# Antibody variants against a DUF2634 domain-containing protein

The target is a DUF2634 domain-containing protein from Ruminiclostridium.

Target sequence: MEIEDFVLDDHYYETEAEGVLVKIHKDSMNQNTVAYANKILDLYFYKKPEIIEYILNYCVLDFYEGNYNRDEILERLKEADIEIVNDRWGCLSWKKHDLDEHIIQVEFNDEMQLSYVSIES

Starting antibody Fv, numbered sequentially along each chain: VH: EVQLVESGGGLVKPGGSLKLSCAASGFKYKYGEQSWVRQSPEKRLEWVATIIGRGSDIYYPDSVKGRFTISRDNAKNTLYLQMSSLRSDDTAIYYCTRGLTILKPLYYWGQGTILTVSS VL: DIVVTQSPKFMSTSAGDRVSITCKARQDVGPHMNWYQQKPGQSPKLLIYRASNRYTGVPDRFTGSGSGTDFTLTISSVQSEDVADYFCQQDNLHTQTFGAGTKLELK

The predicted pose of the binder on its target:
């Protein structure tokens, strides 16, 4: 992704790359955050099975217990959106999944070190 | 109504072992982040262990690594802290904590259980 | 471990005064700083989470601010019931570090 690929929409510069929506906070937009976004996009695809296992084990299996089993969650989860806050951290958001109306999010920093998982209405 | 109840504290000699328990009830979710935090007689707060999810990820500070083991019984929704090679500076009130909601870690704290390590 | 330095250690003030307590993390923790109030014989109680969000039931006079390395808890008009110990806590990257605490007293 190049800085020119991003289009301002409200508080974010946005683009789509490899089927993933990538957002950078407008106040942080520069060449360094674009470089970080490219690194995160590559790490997302490289580490995707580990990222999904992390969120499942953290809370997602428990949250959907009785509604969806592991295989059904994996089938319905789809791609995350990538949100870059600055050149050090951001979050992944599953909003367009086929499970329900909730938003599943995980925070990351540095080279995709995963942190807190939330499920929001 | 959410509740965390710690138990198993007591008086132990240096070099001894003790296992603390924390029974949880009323939480919407069984998993997420669960931790032990201790408070010294001087009121210093120190984190001592975290277990994530069903127990796959576990974290300790250097001060207790190798001596303390966090675990859980998923069927009983109970958190444990196994402590060994105890020292006088392990004397503290031990709290268990757990995230309350689907919003970022809003820690709920139990009432604590007292460990005294003394000759 | 991420070292967190809390100041001041003691604060003696008059009712109605504005007071501030600071915590400095040795490295960037983003918004991951929480603030707790502790009264004698009680467990710590959450005041502020993620640097600036008041927890449910916390009075408006408590305000959290900062991000990265420098964080502040401000009490805009100290009340008698605010006499307590105050602690900050960083909780970035699945580790936790607490400040050494601030004892707030009234004159």
């Amino acid at each position: 992704m190049e800085i020119e690929d991003f289009v301002l929409d409200d508080h974010y510069y946005e683009t789509e790359a490899e089927g993933v929506l990538v957002k950078i906070h407008k106040d942080s937009m520069n060449q360094n955050t674009v470089a970080y976004a490219n690194k995160i996009l590559d790490l997302y695809f490289y580490k995707k099975p580990e990222i999904i296992e992390y969120i499942l084990n953290y809370c997602v299996l428990d949250f959907y217990e009785g509604n969806y089993n592991r295989d059904e969650i994996l089938e319905r989860l789809k791609e995350a959106d990538i949100e870059i806050v600055n050149d050090r951290w951001g979050c992944l958001s599953w909003k367009k999944h086929d499970l329900d109306e909730h938003i599943i999010q995980v925070e990351f920093n540095d080279e995709m070190q995963l942190s807190y998982v939330s499920i929001e209405s | 109504e959410v509740q965390l109840v710690e138990s198993g504290g007591g008086l132990v000699k240096p070099g001894g072992s003790l296992k603390l328990s924390c029974a949880a009830s009323g939480f919407k979710y069984k998993y997420g982040e669960q931790s032990w935090v201790r408070q010294s007689p001087e009121k210093r707060l120190e984190w001592v262990a975290t277990i994530i999810g069903r127990g796959s990820d576990i974290y300790y500070p250097d001060s207790v690594k190798g001596r303390f083991t966090i675990s859980r019984d998923n069927a009983k929704n109970t958190l444990y802290l196994q402590m060994s090679s105890l020292r006088s500076d392990d004397t503290a009130i031990y709290y268990c904590t757990r995230g309350l909601t689907i919003l970022k870690p809003l820690y709920y704290w139990g009432q604590g259980t007292i460990l005294t390590v003394s000759s | 471990d991420i070292v967190v330095t809390q100041s001041p250690k003691f604060m003696s003030t008059s009712a109605g005064d504005r007071v501030s307590i600071t915590c400095k993390a040795r490295q960037d923790v983003g918004p991951h700083m929480n603030w707790y109030q502790q009264k004698p014989g009680q467990s710590p109680k959450l005041l502020i989470y993620r640097a600036s969000n008041r927890y449910t039931g916390v009075p408006d006079r408590f305000t959290g601010s900062g991000s990265g390395t420098d964080f502040t808890l401000t009490i805009s008009s100290v009340q008698s019931e605010d006499v307590a110990d105050y602690f900050c806590q960083q909780d970035n990257l699945h580790t936790q570090t607490f400040g050494a605490g601030t004892k707030l007293e009234l004159k």

All structures and binding changes described here are computed predictions, not laboratory measurements.

## 1. What does VH Gly53Asp do?

In the starting design, which is the first incumbent, Gly53 of CDR-H2 just grazes target Asn57 and Tyr58. The mutation is strongly disfavored by the calculation, and the starting design stays. The variant has no reliable predicted binding mode. There may be too little room beside the target helix for a charged side chain, or the loop may need glycine's flexibility.

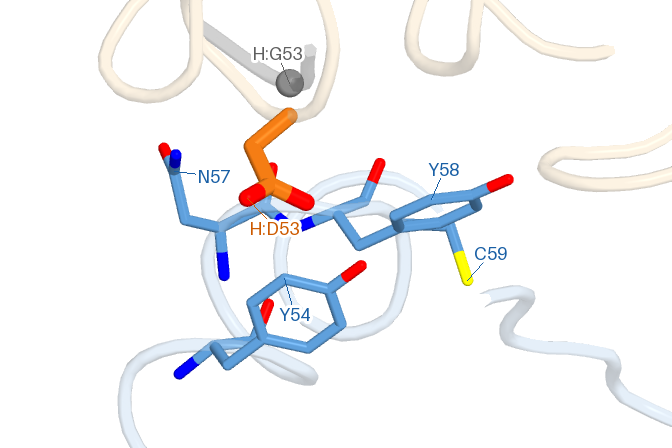
VH Gly53Asp laid onto the earlier design's pose near target Tyr54, Asn57, Tyr58 and Cys59, with the old side chain gray, the new one orange and target residues blue. Only one of the repeated predictions is pictured each time, with dashes for its possible hydrogen bonds; some don't hold up in repeat predictions, and the text doesn't count them.

## 2. How does VL Arg50Asp fare?

Arg50, in CDR-L2, forms a salt bridge with target Glu107. Reversing its charge is computed to be about neutral, so the incumbent is kept. Asp50 hydrogen-bonds to target Tyr116 instead, while VL Asp91 loses its backbone hydrogen bond to that tyrosine. The salt bridge appears dispensable, perhaps because the new bond partly compensates.

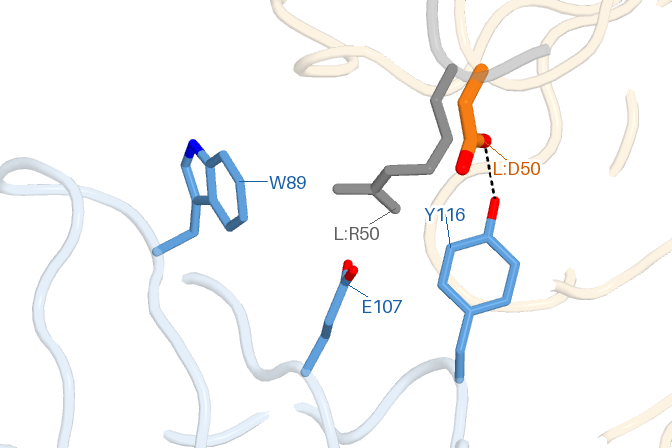
VL Arg50Asp with target Trp89, Glu107 and Tyr116.

## 3. What follows from VH Leu106Asp?

Leu106 lies in CDR-H3 and has no lasting contact with the target. Aspartate here is expected to enhance affinity greatly, and this variant becomes the incumbent.

Asp106 makes no persistent contact either, but elsewhere in the loop VH Thr101 now packs against target Ser118, and VH Leu103 forms a backbone-to-backbone hydrogen bond with target Ile119. The effect is probably indirect: exchanging a hydrophobic side chain for one that prefers water may help the loop settle along the target strand.

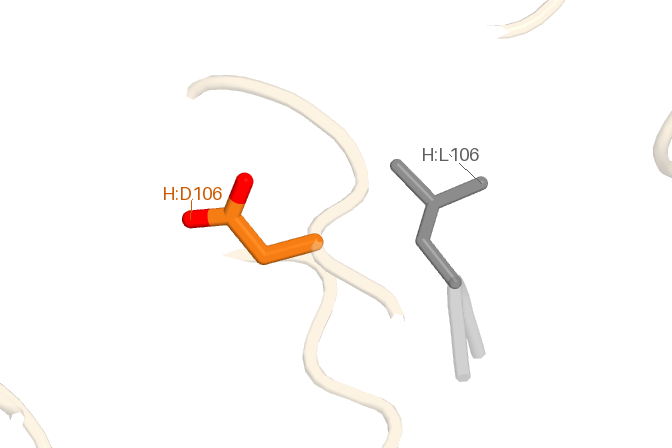
VH Leu106Asp, with the old binder laid onto the new pose and no target residue close enough to draw.

## 4. How is VH Tyr29Thr judged?

Tyr29 of CDR-H1 rests against target Asp62 and Phe63. The calculation strongly disfavors threonine, and the Leu106Asp design remains the incumbent. No dependable pose emerges for the variant. A short, branched side chain presumably cannot reproduce the fit of tyrosine's ring and hydroxyl on this helical patch.

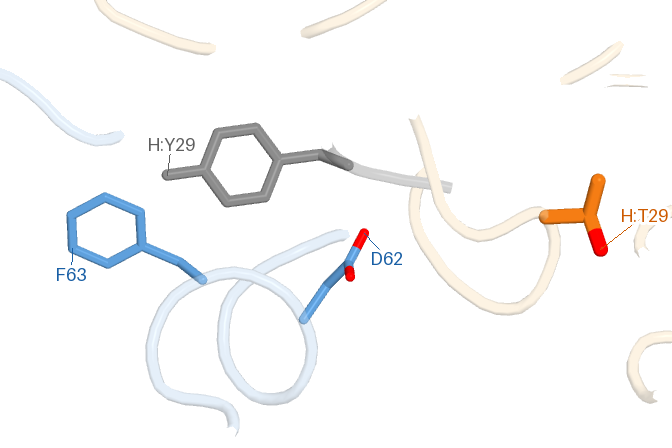
VH Tyr29Thr laid onto the earlier design's pose beside target Asp62 and Phe63.

## 5. What about VH Tyr29Leu?

This mutation puts an aliphatic side chain in place of the same tyrosine on target Asp62 and Phe63. It is computed to be highly unfavorable and is dropped. Again the model cannot place the antibody with confidence. Leucine is larger and more hydrophobic than threonine, so hydrophobic bulk alone seems insufficient here.

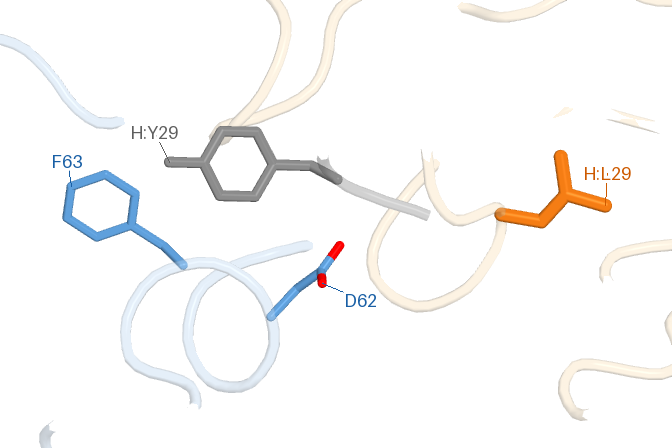
VH Tyr29Leu laid onto the earlier design's pose next to target Asp62 and Phe63.

## 6. Where does VH Ile102Thr lead?

In the incumbent, Ile102 of CDR-H3 packs against target Cys59 and Phe63. Threonine is expected to reduce affinity sharply and is not adopted.

Thr102 keeps Phe63, loses Cys59 and makes a backbone hydrogen bond with target Ile119. VH Glu33 gains a hydrogen bond to target Tyr58 and VH Pro105 meets target Tyr116, but VH Ile52 and Thr101 lose their packing on target Tyr54 and Ser118, respectively. A smaller, polar residue likely suits this hydrophobic spot poorly, despite the added hydrogen bonds.

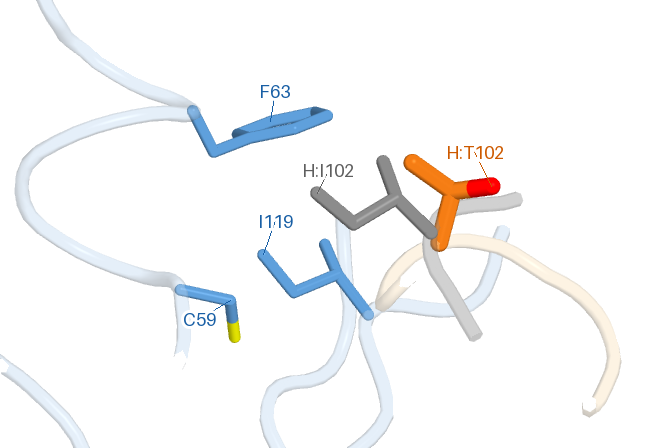
VH Ile102Thr with target Cys59, Phe63 and Ile119.

## 7. What is the effect of VH Tyr107Gly?

Tyr107, in CDR-H3, only brushes target Tyr116. Removing its side chain is heavily disfavored by the calculation, so the tyrosine stays. Gly107 has no stable contact, VH Thr101 loses both its packing on target Ser118 and its backbone bond with Ile119, and VH Ile52 leaves target Tyr54. These wider losses suggest that the ring supports the loop's shape.

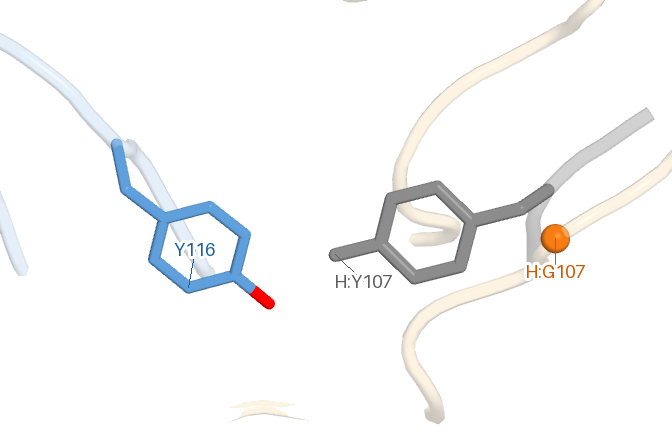
VH Tyr107Gly near target Tyr116.

## 8. How does VH Leu103Gly compare?

Leu103 of CDR-H3 engages target Ile119 through a backbone-to-backbone hydrogen bond. Glycine is computed to be favorable, and the incumbent is now VH Leu103Gly/Leu106Asp.

The hydrogen bond, which needs no side chain, survives. VH Leu100 gains packing on target Tyr58 and Cys59, while VH Ile102 shifts from Cys59 to Ile119. Glycine's small size and flexibility may let its hydrophobic neighbors seat themselves better.

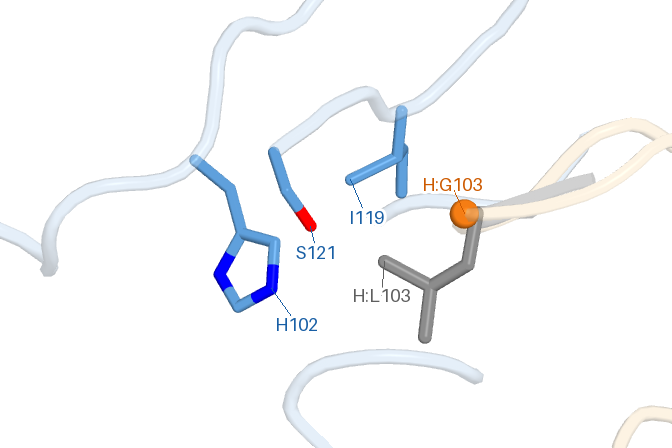
VH Leu103Gly with target His102, Ile119 and Ser121.

## 9. What happens with VH Tyr29Phe?

Tyr29 still lies against target Asp62 and Phe63, and this mutation removes only its hydroxyl. Affinity is expected to fall steeply, and the incumbent stands.

Phe29 holds no consistent contact, and VH Ile52 and Asp57 both come away from target Tyr54. Together with the threonine and leucine variants, this suggests a need for the whole tyrosine side chain. No hydrogen bond from the hydroxyl is seen, however, so its role is unexplained.

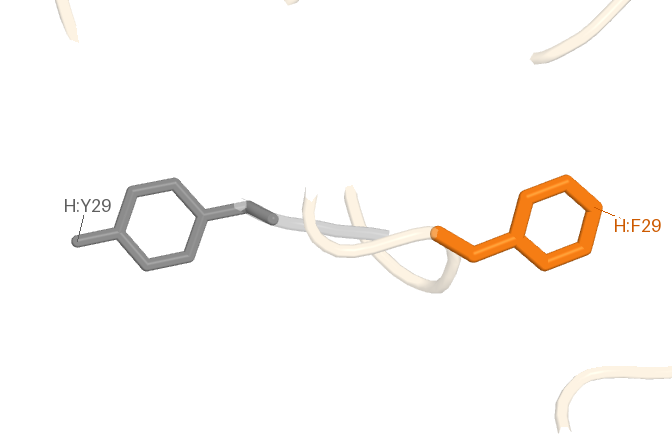
VH Tyr29Phe, with the old binder laid onto the new pose and no target residue near enough to draw.

## 10. What comes of VH Ile102Phe?

Ile102 now packs against target Phe63 and Ile119. The aromatic replacement is computed to be very unfavorable and is discarded.

Phe102 touches both residues and adds Cys59. Meanwhile, VH Leu100 loses target Tyr58, VH Ile52 loses target Tyr54, and VH Arg54 loses its backbone bond with target Asn57. The larger ring may push the antibody away from the helix. Considering threonine too, the site seems to select for both size and hydrophobicity.

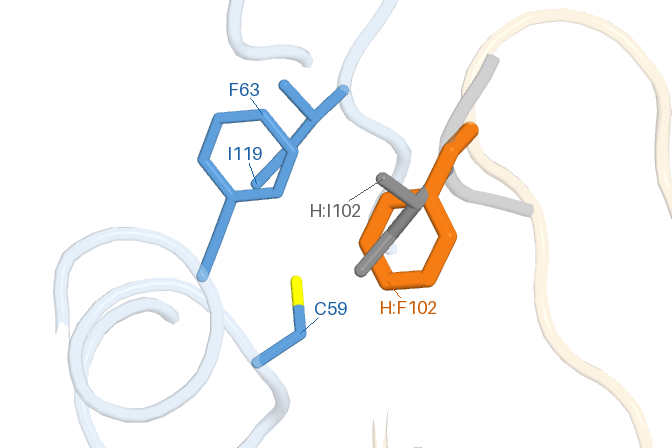
VH Ile102Phe among target Cys59, Phe63 and Ile119.

## 11. How does VL Gly30Ile turn out?

Gly30 of CDR-L1 makes only glancing contact with target Trp89. The calculation rates isoleucine about the same, leaving the incumbent in place. Ile30 packs against target Trp89 and Asn109, and VL Asp28 gains packing and a salt bridge with target Arg88. There is evidently room here, but the contacts do not explain why filling it brings no predicted benefit.

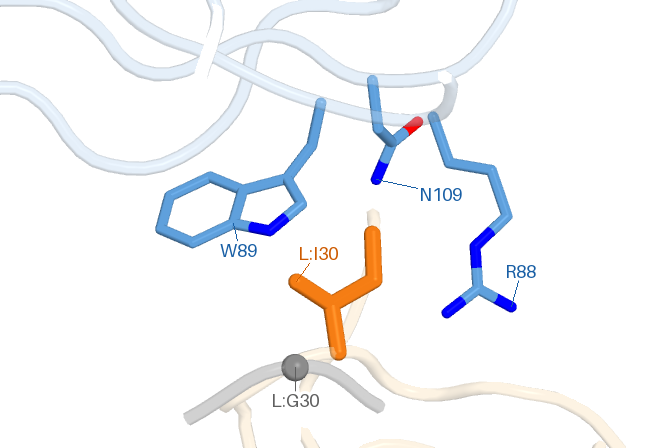
VL Gly30Ile with target Arg88, Trp89 and Asn109.

## 12. What does VH Ile52Leu change?

Ile52, in CDR-H2, sits against target Tyr54 and Tyr58. Its isomer leucine is expected to reduce affinity, so isoleucine is retained. Leu52 touches the same two tyrosines, leaving no lost partner to blame. Isoleucine branches closer to the backbone, which may fit the rings more snugly or steady the loop.

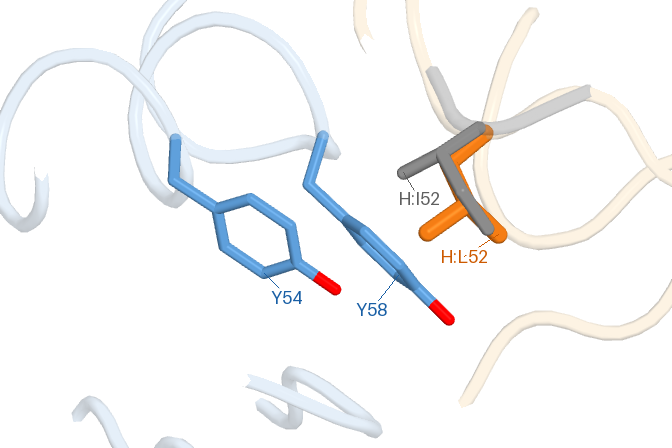
VH Ile52Leu against target Tyr54 and Tyr58.

## 13. How does VH Gly32His perform?

Gly32 of CDR-H1 shares a backbone-to-backbone hydrogen bond with target Tyr58. Histidine is strongly disfavored by the calculation and is not carried forward. The variant yields no trustworthy pose. Such a close backbone approach probably leaves little space for a ring, and it may require a conformation easiest for glycine.

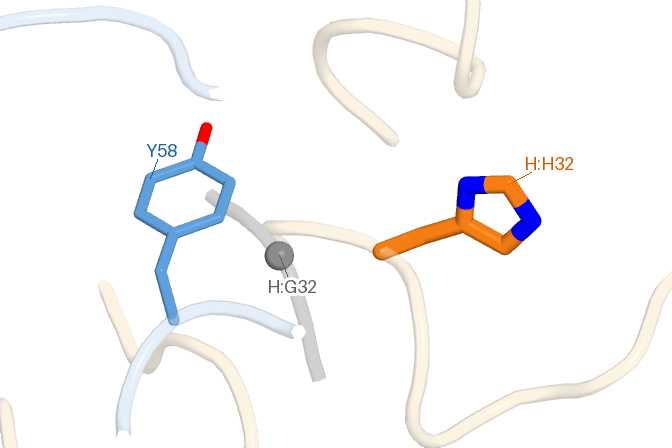
VH Gly32His laid onto the earlier design's pose beside target Tyr58.

## 14. What results from VH Tyr31Phe?

Tyr31, also in CDR-H1, leans on target Asp62. Removing its hydroxyl is expected to leave affinity essentially unchanged, and the incumbent holds. Phe31 packs against Asp62 as well. The ring appears sufficient here, in contrast to VH position 29.

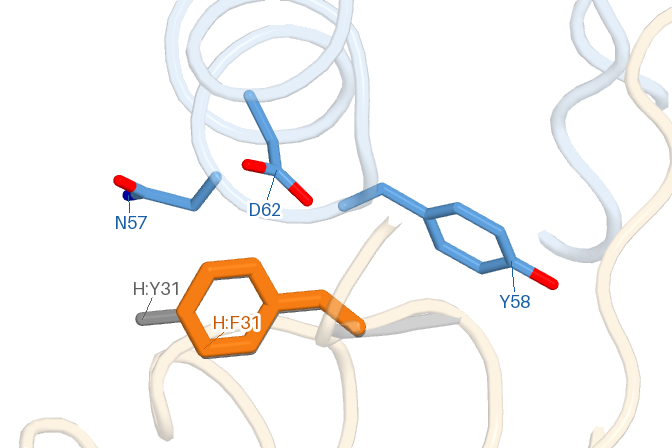
VH Tyr31Phe with target Asn57, Tyr58 and Asp62.

## 15. Where does VL Asp91Glu stand?

Asp91 of CDR-L3 makes two hydrogen bonds with target Tyr116, one through its backbone. Lengthening the acidic side chain is computed to be roughly neutral and is not taken up. Glu91 loses both bonds and only skims Tyr116. They may contribute little overall, as can happen when water offers equally good partners.

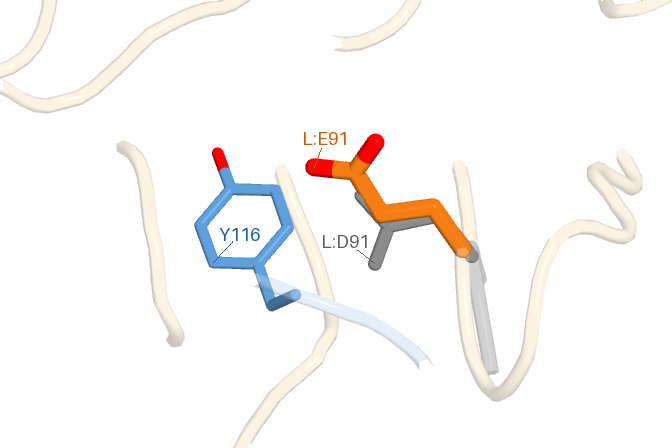
VL Asp91Glu beside target Tyr116.

## 16. How is VH Asp57Val rated?

Asp57, in CDR-H2, packs against target Tyr54. The calculation disfavors valine, so aspartate stays. Val57 still contacts Tyr54, and the contacts give no clear reason for the decline. The position may be exposed enough to prefer a polar side chain.

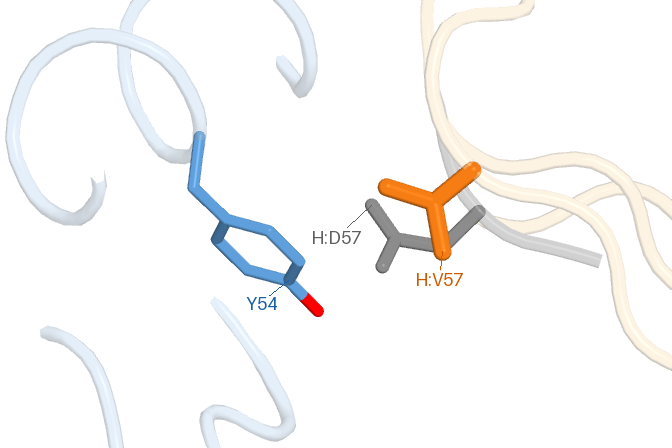
VH Asp57Val next to target Tyr54.

## 17. What does VH Thr101Ser bring?

Thr101 of CDR-H3 packs against target Ser118 and forms a backbone-to-backbone hydrogen bond with Ile119. Serine is computed to make little difference, and the incumbent is unchanged. Ser101, one methyl group smaller, loses the packing but keeps the hydrogen bond. The backbone interaction is likely the more important of the two.

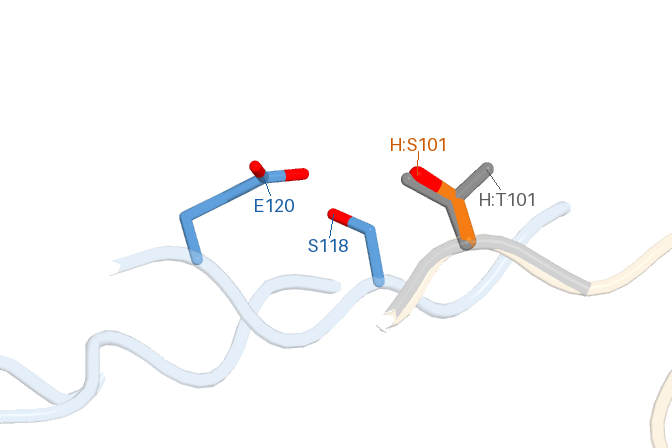
VH Thr101Ser with target Ser118 and Glu120.

## What does this target want from a binder?

The best design overall is VH Leu103Gly/Leu106Asp. It has a confidently modelled interface and is strongly favored over the starting design by the calculation.

Final sequence: VH: EVQLVESGGGLVKPGGSLKLSCAASGFKYKYGEQSWVRQSPEKRLEWVATIIGRGSDIYYPDSVKGRFTISRDNAKNTLYLQMSSLRSDDTAIYYCTRGLTIGKPDYYWGQGTILTVSS VL: DIVVTQSPKFMSTSAGDRVSITCKARQDVGPHMNWYQQKPGQSPKLLIYRASNRYTGVPDRFTGSGSGTDFTLTISSVQSEDVADYFCQQDNLHTQTFGAGTKLELK

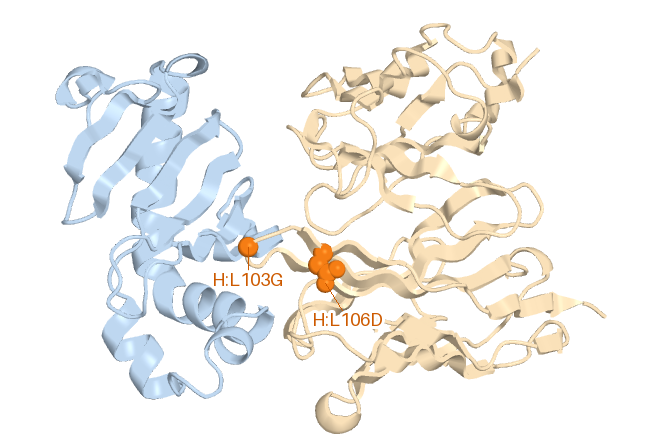
The whole final complex, with the target pale blue, the binder pale orange and side chains that differ from the start as orange spheres.

The predictions favor a closely fitted VH over the target's helical surface from Tyr54 to Phe63. That means tyrosine at VH 29 against Asp62 and Phe63, isoleucine at VH 52 against Tyr54 and Tyr58, and aspartate rather than valine at VH 57. Glycine is preferred at VH 32 and 53, while either tyrosine or phenylalanine serves at VH 31.

In CDR-H3, they favor backbone hydrogen bonds from VH 101 and 103 to target Ile119, with a medium-sized hydrophobic residue, Ile102, against target Phe63 and Ile119. VH Gly103, Asp106 and Tyr107 seem to help by shaping the loop.

VL covers the target strands around Trp89, Glu107, Asn109 and Tyr116 and tolerates the mutations tried at positions 30, 50 and 91. Its other contacts, including hydrogen bonds from VL His32 and His94, are untested.

The predictions argue against replacing VH Tyr29, crowding the glycines beside the helix, making VH 102 polar or bulky, and stripping the ring from VH 107. Extra contacts alone are no sign of better predicted binding.